Substitutions in an antibody Fv against a (2Fe-2S) ferredoxin domain

The binder covers a mostly helical surface of its target, a (2Fe-2S) ferredoxin domain-containing protein from Bacillota. A neighbouring phenylalanine and tyrosine lie in this patch, along with a histidine, two glutamates and several lysines, some on an adjoining loop.

Target sequence: MKIAICTGSKCTFYGSSHIIESLEDLQESMQTMEGIRDDFVLEIELLPCEGHCKGDEKVAPLVYVDGEAVPMATGPMIMERVLNEAMRID

Starting antibody Fv: VH: QVQLVQSGAEVKKPGASVKVSCKASGYTSTGEVIHWVRQAPGQGLEWMGWIMFHNGLTNFAQIFQGRVTLTRDTSISTAYMDLNRLKSDDTAVYYCARPLQGYIGGTQVPSMVWGAGTTVTVSS VL: DIQMTQSPSSLSASVGDRVTITCQASQDIGDSVNWYQQQPGKAPKLLIYDTDKLVTGVPSRFSGSGSGTDFTFTISSLQPEDIGTYYCQQIDKGETFGGGTKLEIK

Co-folded model of the target and the binder:
Amino acid sequence: MKIAICTGSKCTFYGSSHIIESLEDLQESMQTMEGIRDDFVLEIELLPCEGHCKGDEKVAPLVYVDGEAVPMATGPMIMERVLNEAMRID
Amino acid sequence: QVQLVQSGAEVKKPGASVKVSCKASGYTSTGEVIHWVRQAPGQGLEWMGWIMFHNGLTNFAQIFQGRVTLTRDTSISTAYMDLNRLKSDDTAVYYCARPLQGYIGGTQVPSMVWGAGTTVTVSS
Amino acid sequence: DIQMTQSPSSLSASVGDRVTITCQASQDIGDSVNWYQQQPGKAPKLLIYDTDKLVTGVPSRFSGSGSGTDFTFTISSLQPEDIGTYYCQQIDKGETFGGGTKLEIK
């Protein structure tokens, strides 16, 4: 699972750094958590600003979950996506 | 209450360097971002760059690239701005500032906290 | 680099007057404009974010509008405590402050 987080000035102003901290803390916590799939890997990528937050609609902070754009992201929102995949039973 | 406490005034000669500190007190988190902004006497505000406190990631205004270094010490909640090869036109008040994120009814409501500024005077 | 052209550079108005300050961005920045007040001898204070949203505790006489490249800051009824210099700031790509507008009460 790959999470890409925008580090542009607008996303940073709206707290993308807090999302980064939350995901890094979750990644460490999952090492000792029950129910995590043995094959689960969390990859966190930090993106430079490419202007994707521009426009008439509020999109910051912008996070990509396996390439899917998630606008107005929060730490809890992204952590839920990660845990749902990490604990998924096929 | 979050407060930013900056180091005292500095007097430097051209060619020297300066290091300004910015200590966060009150509620603190390593997820914070510290901005640096300067203001020359009688002039406007000039953004220099920011540092993410958690991981040390930085971004700089192009005109400061190669002259400014931003660092932090998470153990004492302090950010640092180093400016080298000082020139007389680097005489300014140097501010640190941080965004704060709050929420009302699930809606993000940002605000800003500013330090009081550090006067740096560069003269021969 | 995104430039922010702010006007006027200074103005003088009476208590109760409507005050208008403008900023023009060198390219489309959506709604990515903040407005700051700096009173003499003090650090700047954020008043408005996202073009038109007031920071909590900022009086309702302050407002902002615009989109794209043209942005306006308004004080509906000037008060004595509104003396200072006002700055627009873009945060779309990097950060750039406008040149500032010095506001005096006559």

Residues are numbered sequentially along each chain rather than by an antibody scheme, and binder residues are marked heavy or light. The structures and binding effects described here may be plausible, but all are computed and none is measured.

At the start, target F13 is surrounded by heavy P99, P110 and M112 and light L46, Y49 and I91. CDR-H1 and CDR-H2 meet the target helix carrying S17, H18 and E21, while the light chain engages target K10 and K54. Each step modifies the current lead, which is initially this starting design.

1. Problem: What does heavy G31K, in CDR-H1, do to the design? Solution: Predicted binding is reduced, and the lysine is not kept. It preserves the glycine's backbone hydrogen bonds to target S17 and E21 and adds packing against target H18 and E21. In CDR-H3, however, heavy Q101 and Q108 lose their packing against target G15 and Y14, respectively. Making room for a long side chain may shift the fit elsewhere, even with an opposite charge nearby.

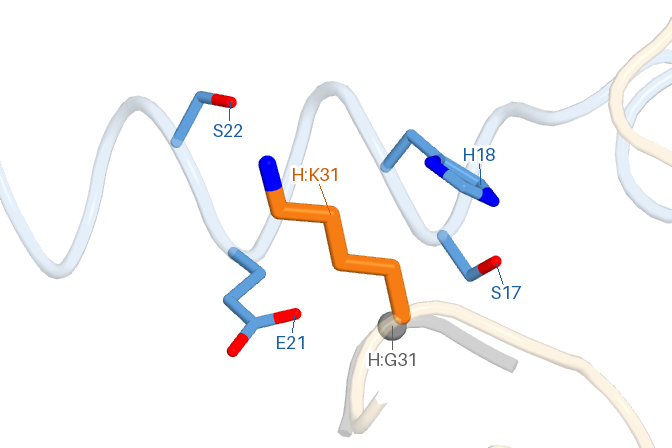
Heavy G31K beside target S17, H18, E21 and S22, with the old side chain in gray, the new one in orange and target residues in blue. These views use one predicted model apiece and draw its polar contacts as dashes; some don't hold up in repeat predictions, and the text doesn't count them.

2. Problem: How does the design fare with heavy T30Y/V33K/H54R and light D50Y, across CDR-H1, CDR-H2 and CDR-L2? Solution: Predicted binding is greatly reduced, so the current lead stands. In that lead, heavy T30, heavy H54 and light D50 hydrogen-bond to target E21, E24 and Y14, respectively, and heavy V33 grazes target T12 and S17. Four larger side chains may crowd the interface, but the variant cannot be placed reliably and no single substitution can be blamed.

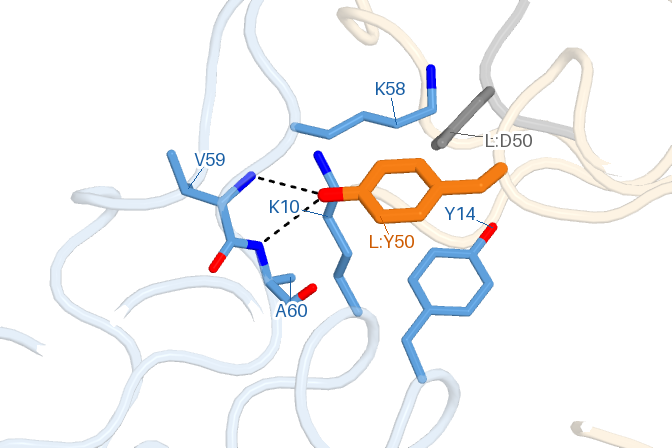
Light D50Y with target K10, Y14, K58, V59 and A60.

3. Problem: What follows from light D31T in CDR-L1? Solution: Predicted binding is essentially unchanged, and the current lead stays. The aspartate forms a salt bridge with target K10, whereas the neutral threonine only brushes target K10, G55 and D56. Light D50 also loses its hydrogen bond to target Y14, while light Y49 gains packing on that ring. The salt bridge appears dispensable, as surface ion pairs often are when water competes for the charges.

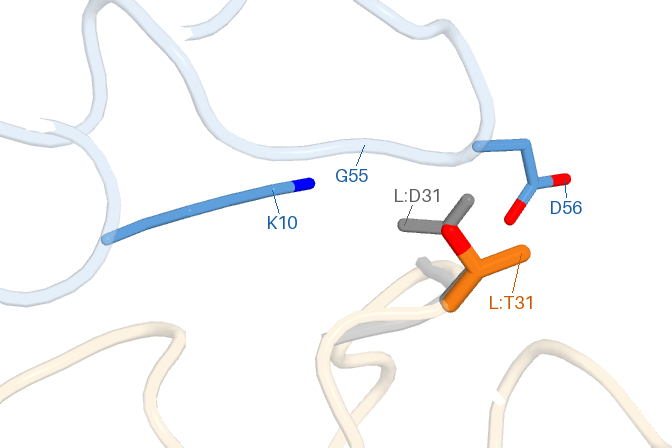
Light D31T near target K10, G55 and D56.

4. Problem: Does heavy S29T, in CDR-H1, make a difference? Solution: It leaves predicted binding about the same and is not adopted. The serine hydrogen-bonds to target E21, but the threonine, despite keeping a hydroxyl, hardly reaches it. Heavy T30 and G31 also bond to that glutamate, which may make the serine's contribution redundant.

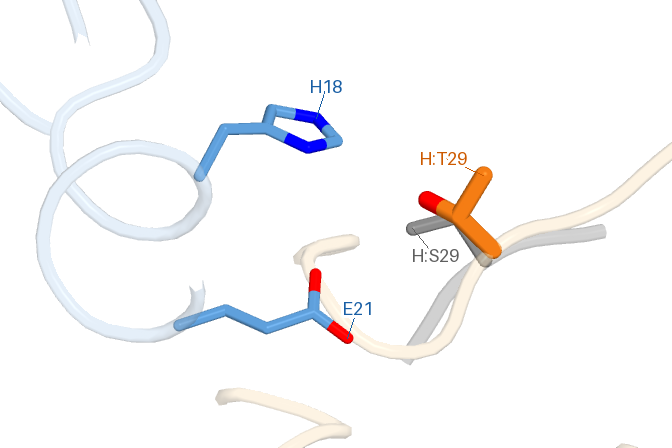
Heavy S29T with target H18 and E21.

5. Problem: What happens with heavy G31R/E32R/N59D and light G94V, in CDR-H1, CDR-H2 and CDR-L3? Solution: Predicted binding is sharply reduced, and the set is dropped. In the current lead, both glycines bond through their backbones, heavy G31 to target S17 and E21 and light G94 to target S9. Heavy E32 bonds to target H18, and heavy N59 skims target S9. Replacing the glycines could disturb these close approaches, and adjacent arginines could repel each other, but there is no dependable model of the complex to check either idea.

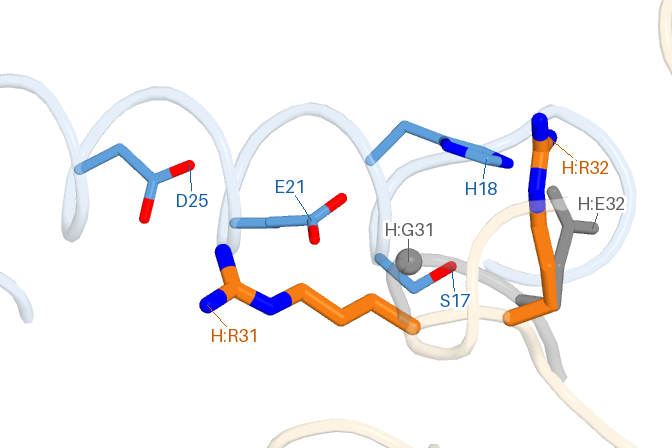
Heavy G31R/E32R laid onto the earlier design's pose, with target S17, H18, E21 and D25.

6. Problem: What is the effect of heavy S29L/G31P/E32N in CDR-H1 together with light G30S in CDR-L1? Solution: The combination reduces predicted binding and is set aside. Heavy N32 bonds to target E21 as well as H18, and light S30 gains a bond to the backbone of target G55. Yet heavy positions 29, 30 and 31 all lose their hydrogen bonds to the target helix, and heavy P99 comes away from target F13. Proline restricts the backbone and lacks an amide hydrogen, so it is a plausible cause, though it is not tested alone.

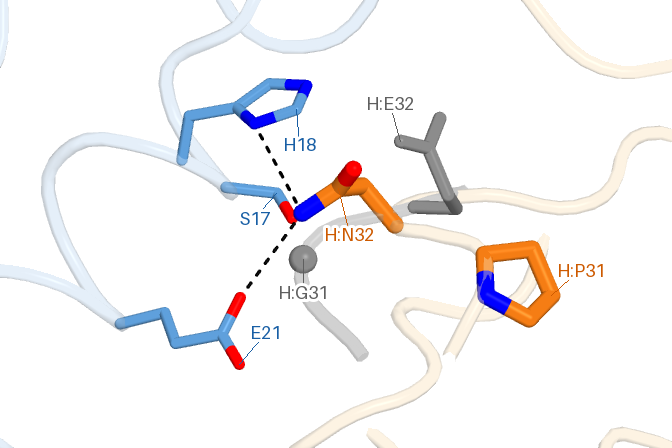
Heavy G31P/E32N beside target S17, H18 and E21.

7. Problem: How do heavy E32N/P110M/N59S, one in each heavy CDR, and light I91T in CDR-L3 work together? Solution: Predicted binding is reduced, and none is retained. Heavy N32 loses the glutamate's hold on target H18, and heavy S59 makes no lasting contact. Heavy M110 packs against target F13 and Y14 as the proline does. Light T91 keeps the backbone bond to target K10 but loses the isoleucine's packing against target K10 and F13, and heavy M112 also leaves that phenylalanine. Thinner nonpolar cover around the ring may contribute to the result.

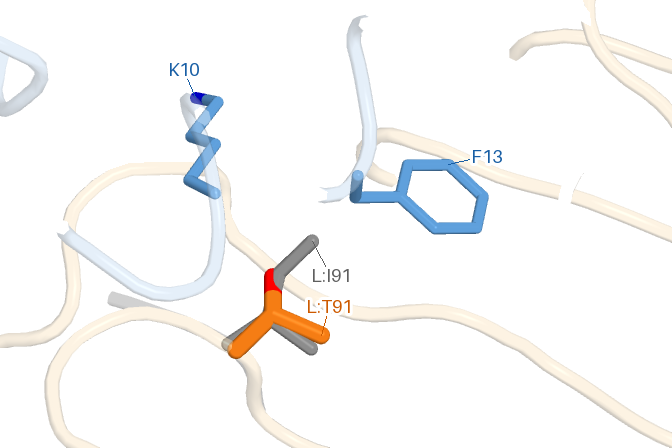
Light I91T with target K10 and F13.

8. Problem: What comes of heavy H54G in CDR-H2? Solution: There is little change in predicted binding, so the histidine stays. Glycine gives up packing against target E21 and a hydrogen bond to target E24, and heavy E32 loses contact with target H18. Meanwhile, heavy G31 gains a backbone bond to target H18 and heavy M52 meets target T12. Either these gains compensate or heavy H54 contributes little.

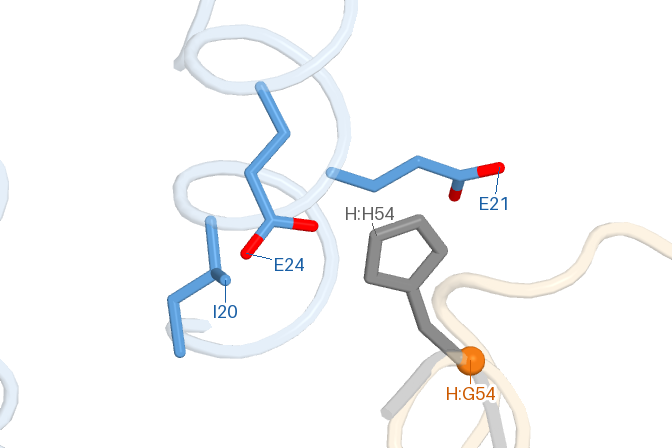
Heavy H54G near target I20, E21 and E24.

9. Problem: Where do heavy G31N/W50T/H54K and light D50L, in CDR-H1, CDR-H2 and CDR-L2, take the design? Solution: Predicted binding is reduced by a large margin, and the current lead remains. The substitutions reach across the interface: heavy G31 and H54 normally meet the target helix around E21, heavy W50 rests on target T12, and light D50 bonds to target Y14. Threonine cannot fill a tryptophan's space, and leucine's side chain cannot hydrogen-bond. The variant's placement is too uncertain to show which change matters.

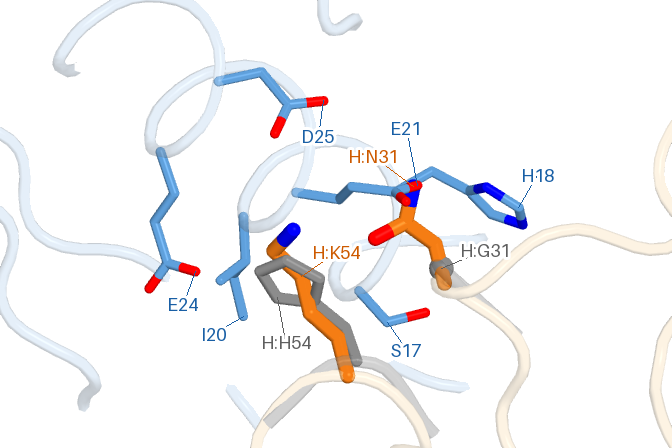
Heavy G31N/H54K laid onto the earlier design's pose, with target S17, H18, I20, E21, E24 and D25.

10. Problem: How does the design respond to heavy P110S in CDR-H3? Solution: Predicted binding is roughly unchanged, and the serine is not carried forward. Proline lies against both target F13 and Y14, while the small, polar serine reaches only the tyrosine. New packing elsewhere, including light Y49 on target Y14 and heavy Y103 on target T74, may offset the loss. The proline ring itself does not seem essential.

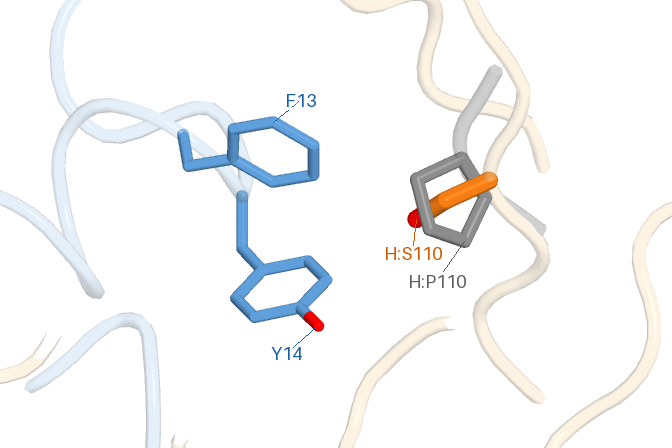
Heavy P110S with target F13 and Y14.

11. Problem: What does light I91V, in CDR-L3, do on its own? Solution: It reduces predicted binding, so isoleucine is kept. Valine, just one carbon smaller, preserves the backbone bond to target K10 but no longer packs against target K10 or F13. Heavy Q101 and Q108 also lose contacts with target Y14, although light N34 now meets target F13. Threonine loses the same packing in step 7, which suggests that this position needs isoleucine's reach as well as its nonpolar character.

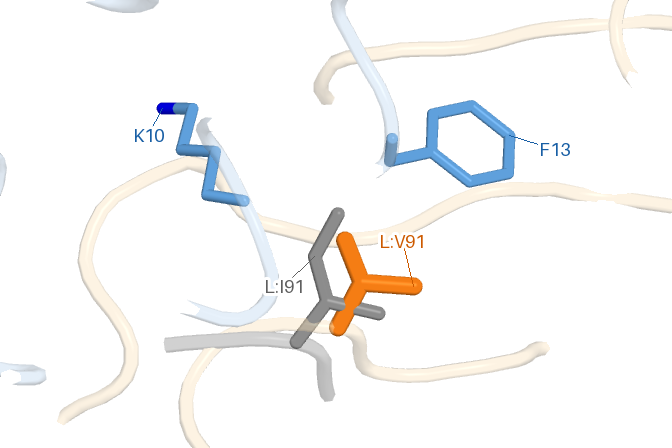
Light I91V beside target K10 and F13.

12. Problem: What is the result of light D50W in CDR-L2? Solution: Predicted binding stays about level, and the current lead is retained. Aspartate bonds to and packs against target Y14. Tryptophan spreads over target K10, Y14, K58 and A60, with backbone hydrogen bonds involving target Y14 and K58. However, heavy P110 loses its packing on target F13, as does light D92 on target K54. The broader contact may simply trade one set of interactions for another.

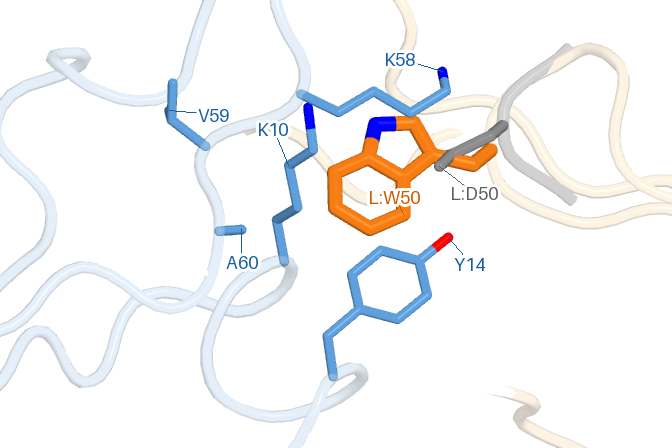
Light D50W with target K10, Y14, K58, V59 and A60.

13. Problem: Does light E95D, in CDR-L3, make a difference? Solution: Predicted binding is improved, and this variant becomes the current lead. Both acids make only glancing contact with target S9 in this comparison, and heavy W50 loses its packing on target T12, so the contacts do not explain the gain. A shorter side chain with the same charge may sit more comfortably in the loop.

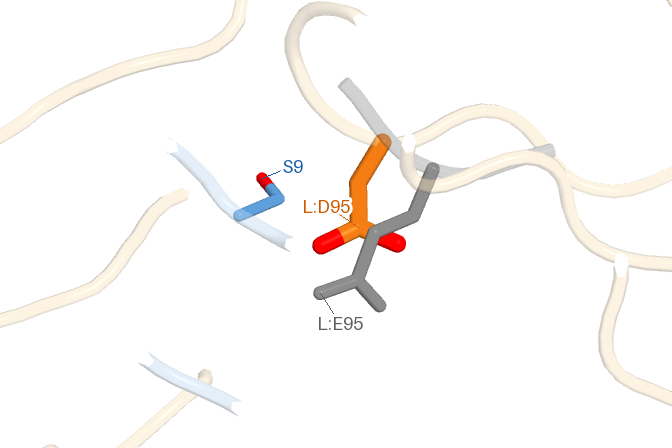
Light E95D near target S9.

14. Problem: What happens with heavy P110I in CDR-H3? Solution: The substitution improves predicted binding and joins light E95D in the current lead. Like proline, isoleucine packs against target F13 and Y14. Heavy G31 and Q101 gain hydrogen bonds to target H18 and light Y49 meets target Y14, while heavy M112 loses its packing on target F13. A branched nonpolar side chain may fit the two rings better than proline or serine. Methionine also reaches both in step 7, but the accompanying substitutions obscure its effect.

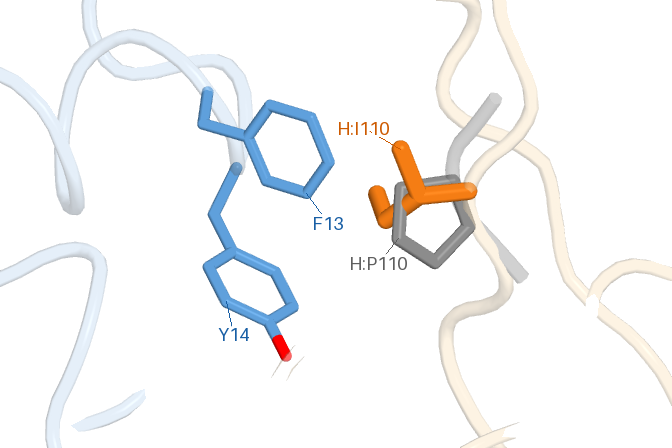
Heavy P110I beside target F13 and Y14.

15. Problem: How does the design fare with heavy G102E in CDR-H3 and light D31T/K53I/D92Y, one in each light CDR? Solution: Predicted binding is improved, and all four enter the current lead. Heavy position 102 has no stable target contact before or after, and light I53 comes just within reach of target Y14 and K58. Light T31 gives up the salt bridge to target K10. Light Y92 loses the one to target K54 but still packs against that lysine. An aromatic ring can suit a lysine's hydrocarbon stem, and removing light K53 may ease repulsion from target K58. Neither idea is tested separately, and light D31T alone is neutral in step 3.

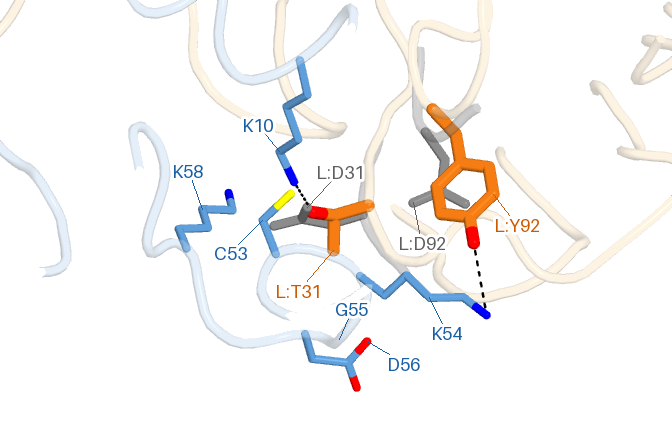
Light D31T/D92Y with target K10, C53, K54, G55, D56 and K58.

16. Problem: What follows from heavy S29T/E32M/L57S, in CDR-H1 and CDR-H2, with light Y49G in the framework? Solution: Predicted binding is reduced, and the current lead is left as it is. Heavy positions 29 and 32 have only marginal contacts in this lead. Heavy S57 loses the leucine's packing on target T7, and light G49 removes a ring from beside target F13. Light L46 also leaves that phenylalanine, and light D50 loses its bond to target Y14. Lost nonpolar packing is a likely cause, though it cannot be assigned to one substitution.

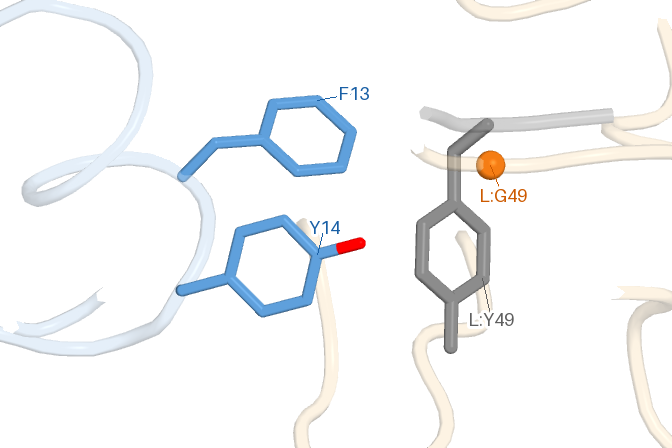
Light Y49G with target F13 and Y14.

The best design overall is the lead from step 15, carrying heavy G102E/P110I and light D31T/K53I/D92Y/E95D. Its predicted binding is greatly improved over the start, and its interface is modelled with confidence. In this model, light D95 hydrogen-bonds to target S9, and heavy W50 and M112 again pack on target T12 and F13, so individual contacts vary somewhat between predictions.

Final antibody Fv: VH: QVQLVQSGAEVKKPGASVKVSCKASGYTSTGEVIHWVRQAPGQGLEWMGWIMFHNGLTNFAQIFQGRVTLTRDTSISTAYMDLNRLKSDDTAVYYCARPLQEYIGGTQVISMVWGAGTTVTVSS VL: DIQMTQSPSSLSASVGDRVTITCQASQDIGTSVNWYQQQPGKAPKLLIYDTDILVTGVPSRFSGSGSGTDFTFTISSLQPEDIGTYYCQQIYKGDTFGGGTKLEIK

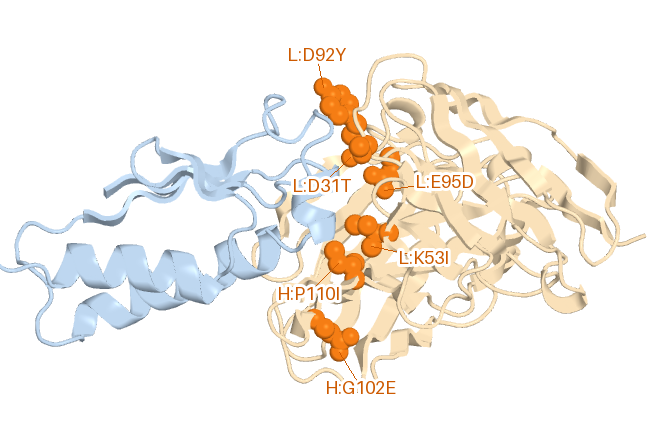
The whole final complex, with the target in pale blue, the binder in pale orange and the side chains that differ from the start as orange spheres.

For this target, the predictions favor a nonpolar enclosure around its F13 and Y14: isoleucines at heavy 110 and light 91, supported by heavy P99 and M112 and light L46 and Y49. Heavy Q101 and Q108 add hydrogen bonds to the target backbone there. Along the target helix, the favored arrangement keeps glycine at heavy 31 and a hydroxyl at heavy 30, with nonpolar heavy M52 and L57 covering nearby target T7. Near target S9, aspartate is preferred to glutamate at light 95. The salt bridges from light 31 and 92 appear dispensable, and heavy 29, heavy 54 and light 50 each tolerate the single substitution tried. The predictions argue against shortening light 91, stripping side chains from around target F13, replacing heavy G31, or loading CDR-H1 with several bulky or positively charged residues at once.